User: A tyrosine sits on a loop of my target, with arginines nearby, at the site a 90-residue minibinder is meant to cover. The target is D,D-heptose 1,7-bisphosphate phosphatase from a Gemmatimonadota bacterium.

Target sequence: MPRTSVAQGGRRAVFADRDGTIIEDRHYIADPADVALIPGSPEALIRLHGLGFALVVVTNQSGIGRGLYTLADYRRVAAETDRQLKRAGVVVDATYFCTDAPGGNPETTCRKPSPVLYRQAARDLGLTPAGSYFVGDKLSDVLPAATLGGTGILLRTGHGAAEEERMAGAGRPGADWLVADDLAAAAELIERLES

Starting binder: KKKLTRAELLYYIVLLIDILRENEEAIEKLLKKNPDNPEEIQKIFKKGKKVANKDAKKILDYYDDSDDDDDDDFYEAFIKILYEDDFFKQ

The predicted pose of the binder on its target:
């Protein structure tokens, strides 16, 4: 009989960015009136939940560290995002954020692509990052998959098309991540990979 | 001369892209708050550029211990170092 080798307590997750992935990117959004779900995002999250994944948001919020908005502003935007998702029937298991500005020490920052917040979520919720999905509109959202043994999916919403083009311009053939047009397409892709 | 693994090079490219994007967006937001004041717009632009070069310099200093003289546009130096590696040549 083969030994069960699944990590103890290891529910897998979809780790998703917020801005440009779940909600429209408003560049340092600070006003809850500007919160708008990207079409298809709630249905995608419901589909992923139905496949058994924990839904975890991991977001870089450098506007706080840079003085562009306050922690209270962030919390109002986050609460409005959560309100719209709940009205659409979405259960988000947790949200993690980092206030660090870019350009800090990569060994100590919580800012994505650092694995720090993903490891914290795994400890807090009993998740297994290995075999999990890392989804967002920036390369920093998907690169942690390589460190943590998961699968990255870059979305072309938000910044993703521009970042995809920058990597093509840097002469990097062959993807270290998958690509999807939006979160809805990523959810369909994940469902196919899991079948 | 530095020898980076493919994973290390990708990591630093992603950090540089992240710095450039964030600084462009910060400049944009600051300009929206002062759209009709040319002197204030110029101050915001100078401040944003200074922040971008400072952030890029931090990554270059972490990666390269050459800190003899730095300019306002260190991201080009970082890109040049990356292109010395055959991994990025096609």
């Amino acid at each position: 009989m083969p030994r069960t080798s699944v990590a103890q307590g290891g529910r897998r997750a979809v780790f998703a960015d917020r801005d440009g992935t779940i909600i429209e990117d408003r560049h340092y959004i600070a006003d809850p009136a500007d919160v708008a779900l990207i079409p298809g995002s709630p249905e995608a999250l419901i589909r992923l939940h139905g496949l058994g994944f924990a839904l975890v948001v991991v977001t870089n919020q450098s506007g706080i560290g840079r003085g562009l908005y306050t922690l209270a502003d962030y919390r109002r935007v986050a609460a409005e995002t959560d309100r719209q998702l709940k009205r659409a029937g979405v259960v988000v298991d947790a949200t993690y954020f980092c206030t660090d500005a870019p350009g800090g020490n990569p060994e100590t920052t919580c800012r994505k692509p650092s694995p720090v917040l993903y490891r914290q979520a795994a400890r807090d919720l009993g998740l297994t990052p290995a075999g999990s999905y890392f989804v967002g509109d920036k390369l920093s959202d998907v690169l942690p998959a390589a460190t943590l043994g998961g699968t990255g999916i870059l979305l072309r919403t938000g910044h993703g098309a521009a970042e995809e083009e920058r990597m093509a311009g840097a002469g990097r053939p062959g993807a270290d991540w998958l690509v999807a047009d939006d979160l809805a397409a990523a959810a369909e892709l994940i469902e196919r990979l899991e079948s | 001369k530095k020898k980076l693994t493919r994973a290390e090079l990708l990591y630093y490219i992603v950090l540089l892209i992240d710095i450039l994007r964030e600084n462009e967006e910060a400049i944009e937001k600051l300009l929206k708050k002062n759209p009709d004041n040319p002197e204030e717009i110029q101050k915001i632009f100078k401040k944003g550029k200074k922040v971008a070069n400072k952030d890029a310099k931090k990554i270059l200093d972490y990666y390269d211990d050459s800190d003899d003289d730095d300019d306002d546009d260190f991201y080009e130096a970082f890109i040049k170092i990356l292109y010395e590696d055959d991994f990025f040549k096609q």

How does the binder sit?

Advisor: Its first helix runs from the target's hydrophobic L139 and L143, past R111, to that tyrosine, Y28. All structures and binding outcomes here are computed, and none is backed by experiment.

User: The first trial is D18E, in the binder's first helix. What happens?

Advisor: The variant is predicted to bind more weakly, so the start remains the running best. D18 forms a salt bridge with the target's R111, while the glutamate version has no reliable placement. The charge is unchanged, which suggests that length matters here.

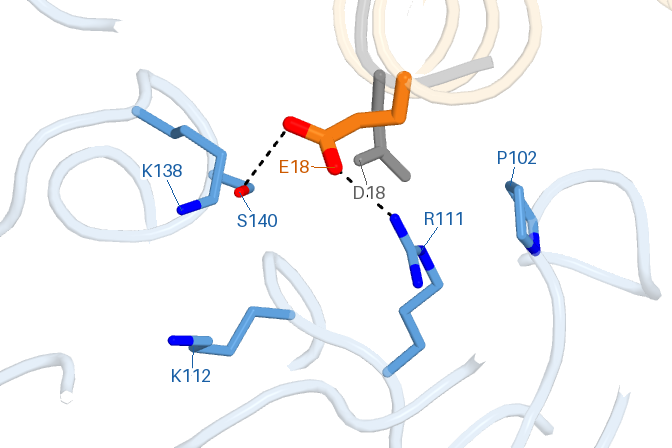
D18E is shown near the target's R111, K112 and K138, with the old side chain gray, the new one orange and target residues blue. In every panel, a dashed line is a polar contact in that particular model; a bond that most other predictions lack is treated as absent in the text.

User: What about E22D with K32R?

Advisor: This is expected to be a much weaker binder and is dropped. Binder E22 hydrogen-bonds to the target's Y28 and S62 and pairs with R66 and R111, whereas K32 has no lasting contact. The variant cannot be docked with confidence, and neither substitution can be singled out.

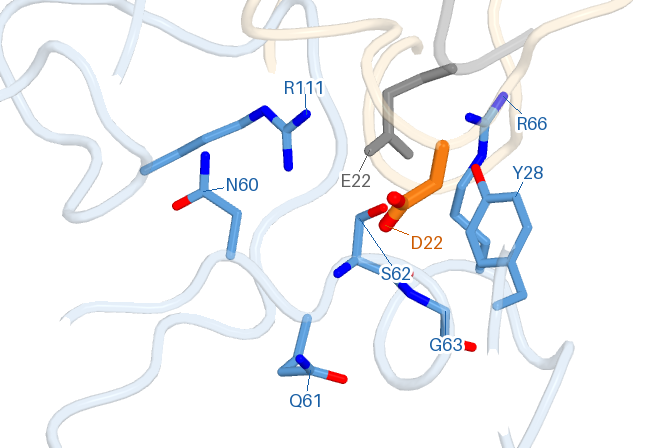
E22D is overlaid on the earlier pose, near the target's Y28, S62, R66 and R111.

User: And D18G, A26M and F88M?

Advisor: They are predicted to bind far more weakly and are discarded. No dependable pose emerges. Glycine removes the acid facing the target's R111 and tends to loosen helices, while methionine might crowd Y28, where binder A26 rests. The binder's loop residue F88 has no regular contact to lose.

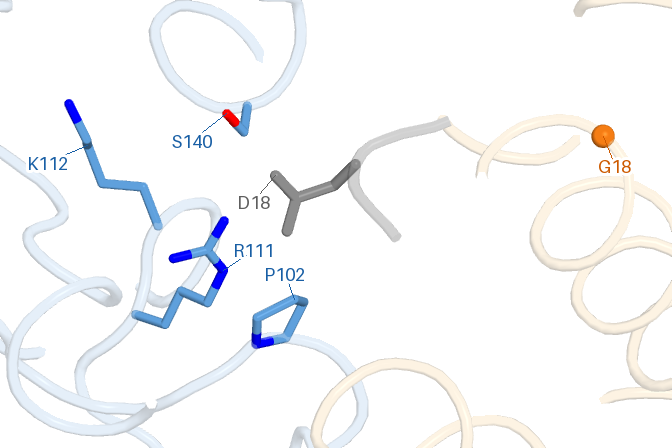
D18G is overlaid on the earlier pose, near the target's R111, K112 and S140.

User: How does R21N fare?

Advisor: A weaker binder is expected, so arginine stays. Binder R21 lies against the target's K138 and H159 and forms a salt bridge with E163. The variant's placement is uncertain, but short, neutral asparagine probably cannot replace that reach and charge.

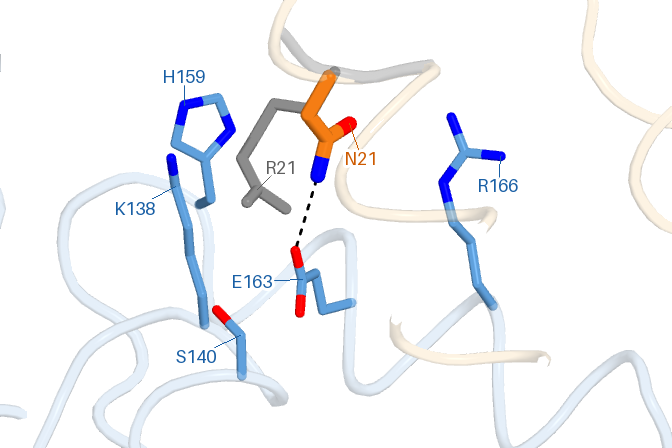
R21N appears beside the target's K138, H159 and E163.

User: What do I19T, E22D and K80R do?

Advisor: This design is predicted to bind more tightly and becomes the running best. Binder T19 settles against the target's P102, which isoleucine only grazes. D22 retains the hydrogen bonds to Y28 and S62 and the salt bridges to R66 and R111, and also packs against Y28. Binder R80, in the third helix, just brushes the target's G169. Aspartate can evidently serve at 22, though the contacts don't explain why the earlier E22D trial differs.

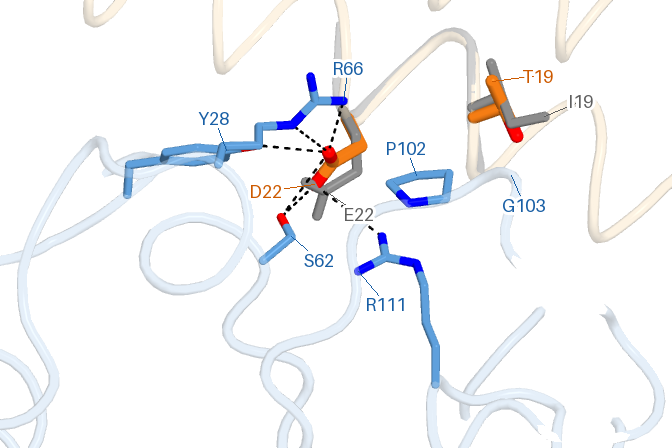
E22D and I19T are shown with the target's Y28, S62, R66, P102 and R111.

User: What about K47H, in the second helix?

Advisor: It is expected to be a stronger binder and is carried forward. The lysine has no persistent contact, and histidine only skims the target's P102, while binder D22 loses a backbone hydrogen bond to Y28. Removing positive charge near the target's R66 may help, but the contacts offer little explanation.

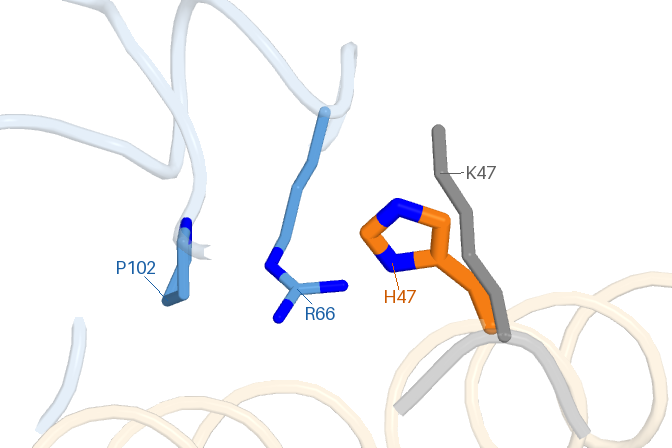
K47H is drawn with the target's R66 and P102.

User: And I17L with D73P?

Advisor: The pair is predicted to bind more tightly, and both join the running best. At binder position 17, packing shifts from the target's E163 to R166. At 73, in the third helix, proline rests on the target's A170, where aspartate makes no regular contact. Either nonpolar contact could account for the gain.

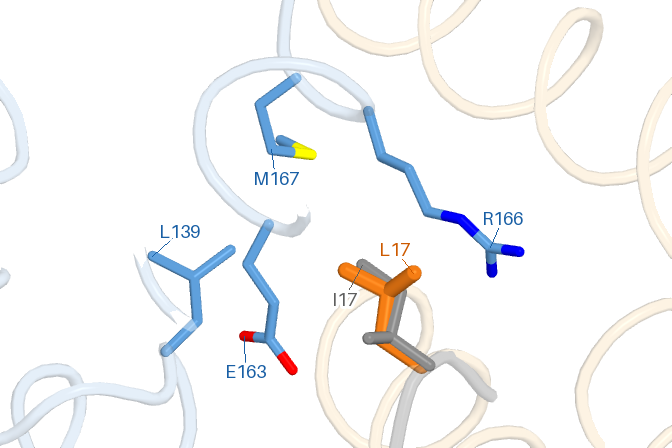
I17L sits among the target's L139, E163, R166 and M167.

User: How about Y11I, H47Y and A77D?

Advisor: Expect a much weaker binder, so none is kept. Binder Y11 covers the target's P113 and L143, but isoleucine hardly reaches L143. Binder A77 packs against the target's M167, which aspartate only grazes. Y47 gains contact with the target's R66 and a hydrogen bond to the P102 backbone, but the lost hydrophobic packing plausibly outweighs that.

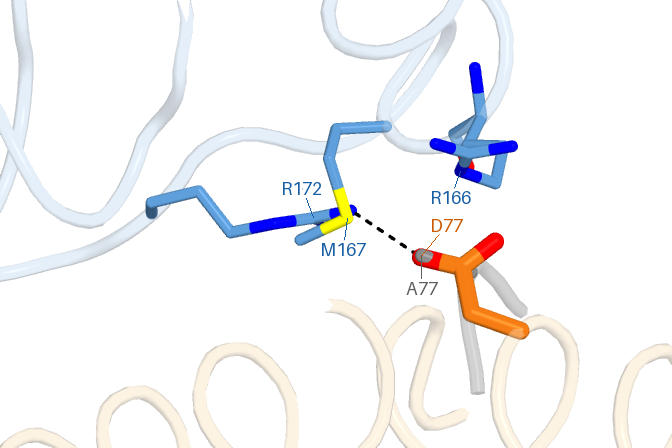
A77D is shown near the target's R166, M167 and R172.

User: What comes of D22L and K33Y?

Advisor: The variant is predicted to bind far more weakly and is set aside. Its pose is unresolved. Leucine cannot supply binder D22's salt bridges or side-chain hydrogen bonds, and tyrosine may forfeit binder K33's hydrogen bond to the target's L68 backbone.

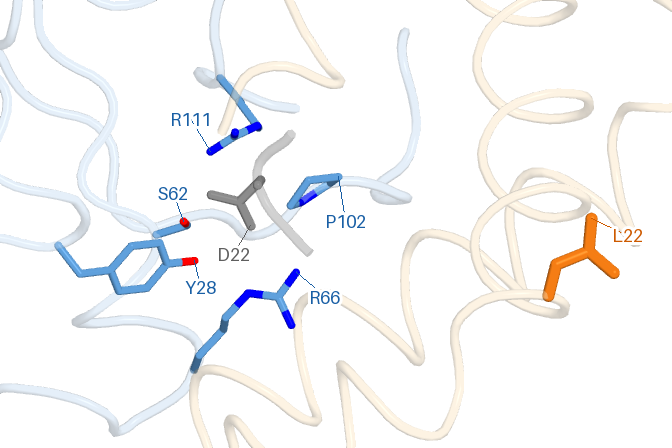
D22L is overlaid on the earlier pose, among the target's Y28, S62, R66 and R111.

User: And R21K, E25A and A26I?

Advisor: These are expected to make a much weaker binder, leaving the running best unchanged. No reliable complex is modelled. Lysine keeps the charge facing the target's E163 but is shorter. Alanine cannot make binder E25's hydrogen bonds to the target's H27 and H159, and isoleucine adds bulk against Y28 and R66. Any of these could contribute.

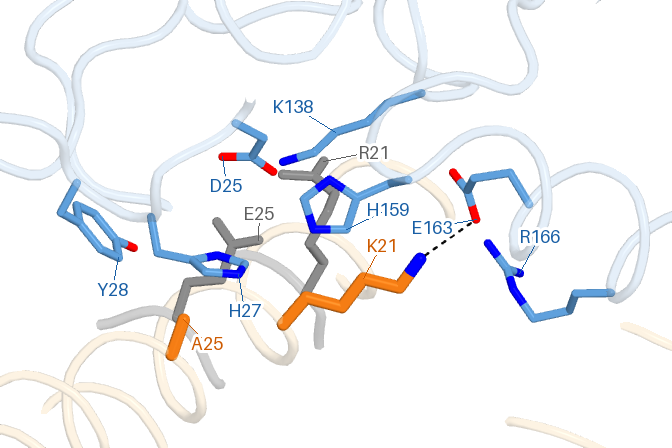
E25A and R21K are drawn with the target's H27, Y28, H159 and E163.

User: What about Y11V, V14Q and D22K?

Advisor: The design is predicted to bind much more weakly and is dropped. Without a trustworthy pose, the reasons are inferred. Valine shrinks the cover over the target's P113 and L143, glutamine brings a polar group to L139 and L143, and lysine puts positive charge by R66 and R111.

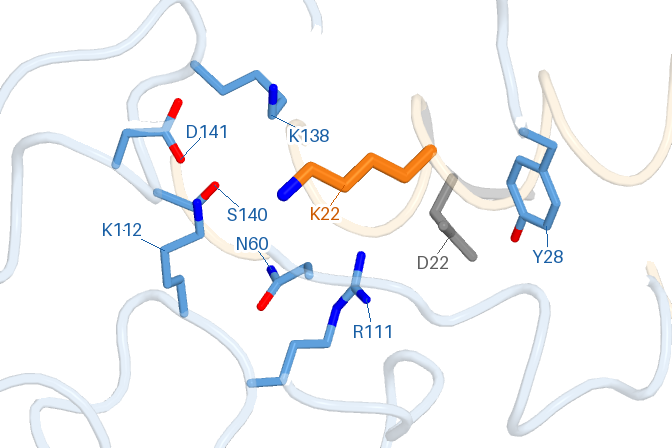
D22K is overlaid on the earlier pose, near the target's Y28, R111 and K138.

User: How do L10E, D22V and H47A do?

Advisor: A far weaker binder is expected, and they are not retained. The variant has no clear placement. Glutamate replaces a leucine lying on the target's L143, D176 and W177, probably a poor setting for an acid. Valine removes D22's charge pairing, and alanine undoes the earlier histidine substitution, though their shares are unknown.

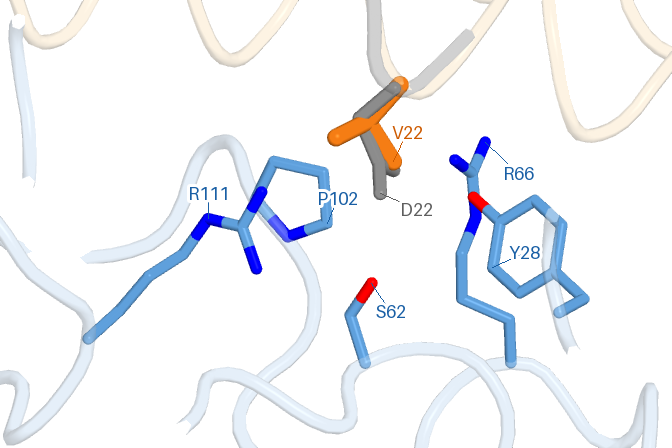
D22V appears among the target's Y28, S62, R66 and R111.

User: And A77E alone?

Advisor: It is predicted to bind far more weakly, so alanine stays. The packing against the target's M167 disappears, and glutamate merely brushes R166 and A170, forming no salt bridge. This spot seems to suit a small nonpolar side chain, which also fits the A77D trial.

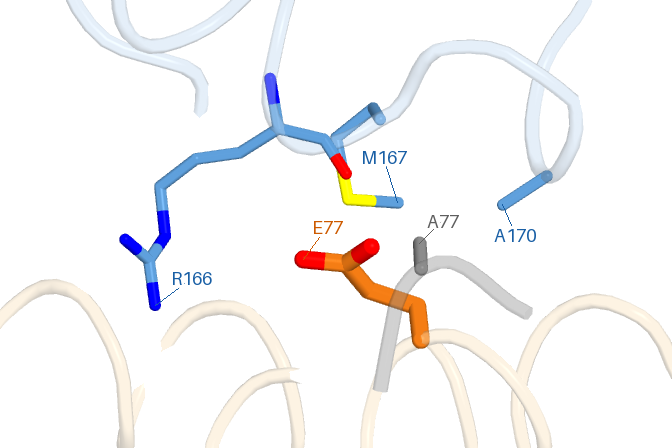
A77E is shown with the target's R166, M167 and A170.

User: What about R80D with D85L?

Advisor: This is expected to be a much weaker binder and is discarded. In the running best, R80 hydrogen-bonds to the target's E165 backbone, and D85, on a binder loop, grazes R166. Neither replacement holds a contact, and aspartate may be repelled by E165. A new salt bridge from binder E84 to the target's R166 apparently does not compensate.

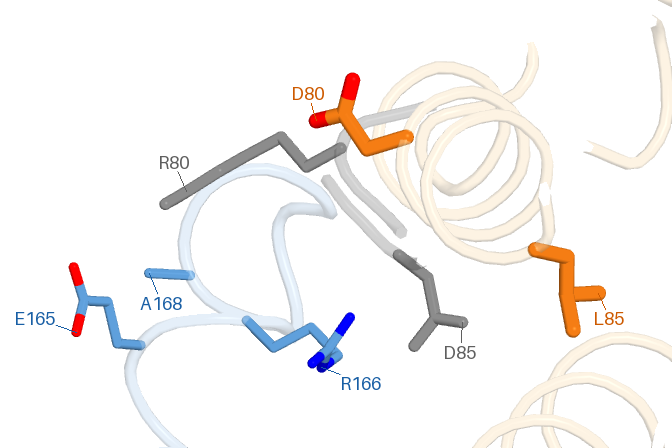
R80D and D85L are drawn near the target's E165, R166 and A168.

User: And K29F, D71I and F74L?

Advisor: The result is predicted to bind more tightly, and all three enter the running best. Binder F29 gives up lysine's hydrogen bond to the target's Y28 backbone but spreads across Y28, A30, L68 and Y69, a patch well suited to an aromatic ring. At binder position 74, packing moves from the target's M167 to A170, while loop position 71 stays out of steady contact. The ring is a plausible source of the gain, but it is not tested alone.

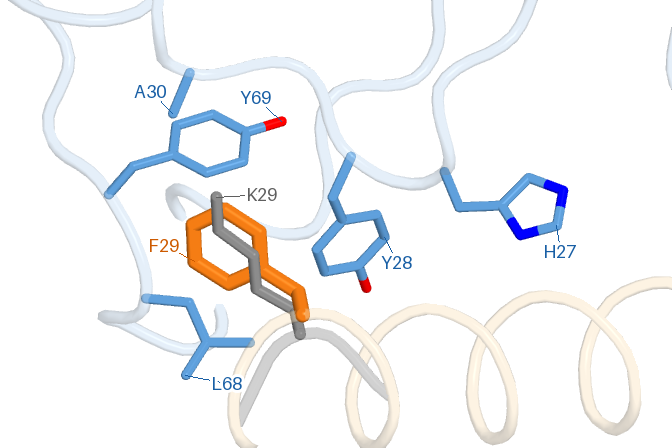
K29F is shown with the target's Y28, A30, L68 and Y69.

User: What happens with R21E and F29L?

Advisor: They are predicted to bind much more weakly and are dropped. The pose is uncertain, but glutamate would face the target's E163 with like charge, and leucine would probably cover less of the Y28 patch.

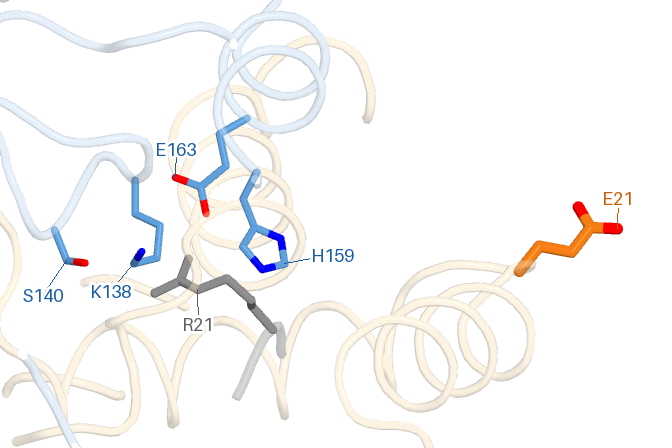
R21E is overlaid on the earlier pose, near the target's K138, H159 and E163.

User: How about R6L, I13E and A77R?

Advisor: A weaker binder is expected, so the running best stands. Binder L6 makes a backbone hydrogen bond to the target's R172 but loses arginine's salt bridge to D176. E13 keeps isoleucine's packing on the target's M167 and adds a salt bridge to R172. R77 makes no lasting contact, where alanine lightly touches, and binder P73 and L74 leave the target's A170. Those losses seem to outweigh the gains.

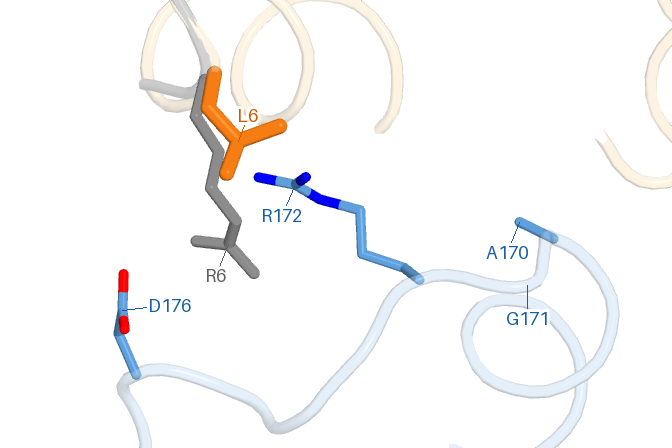
R6L appears with the target's A170, R172 and D176.

User: Which design comes out best overall?

Advisor: The one carrying I17L, I19T, E22D, K29F, K47H, D71I, D73P, F74L and K80R. It is predicted to bind far more tightly than the start, with a confidently modelled interface.

Final binder: KKKLTRAELLYYIVLLLDTLRDNEEAIEFLLKKNPDNPEEIQKIFKHGKKVANKDAKKILDYYDDSDDDDIDPLYEAFIRILYEDDFFKQ

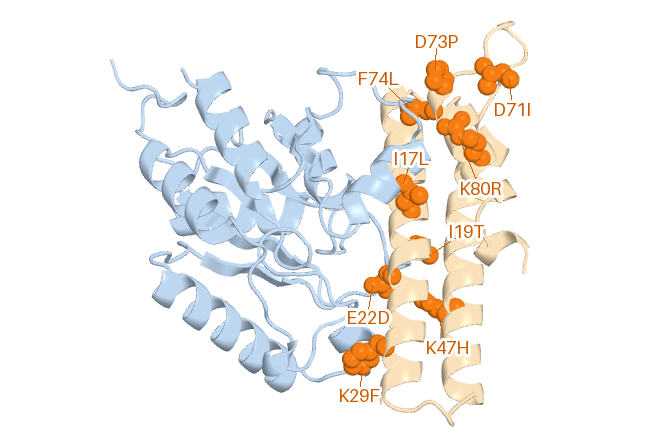
The whole final complex shows the target in pale blue, the binder in pale orange and side chains that differ from the start as orange spheres.

User: So what does this target want from a binder?

Advisor: The predictions favor a helix with charged residues in the middle and hydrophobic ones on either side. They favor aspartate at binder position 18 for the target's R111, an acid at 22 for R66 and R111, and arginine at 21 for E163. Binder L10, Y11 and V14 cover the area around the target's L143, and an aromatic ring at 29 suits Y28, L68 and Y69. Histidine is preferred over lysine at 47, and a small nonpolar residue at 77, near the target's M167.

They argue against lengthening the acid at 18, shortening R21 or adding charge at 77. On less direct evidence, from combined substitutions, they also discourage removing the acid at 22, shrinking Y11, making 10 or 14 polar, and adding bulk at 26.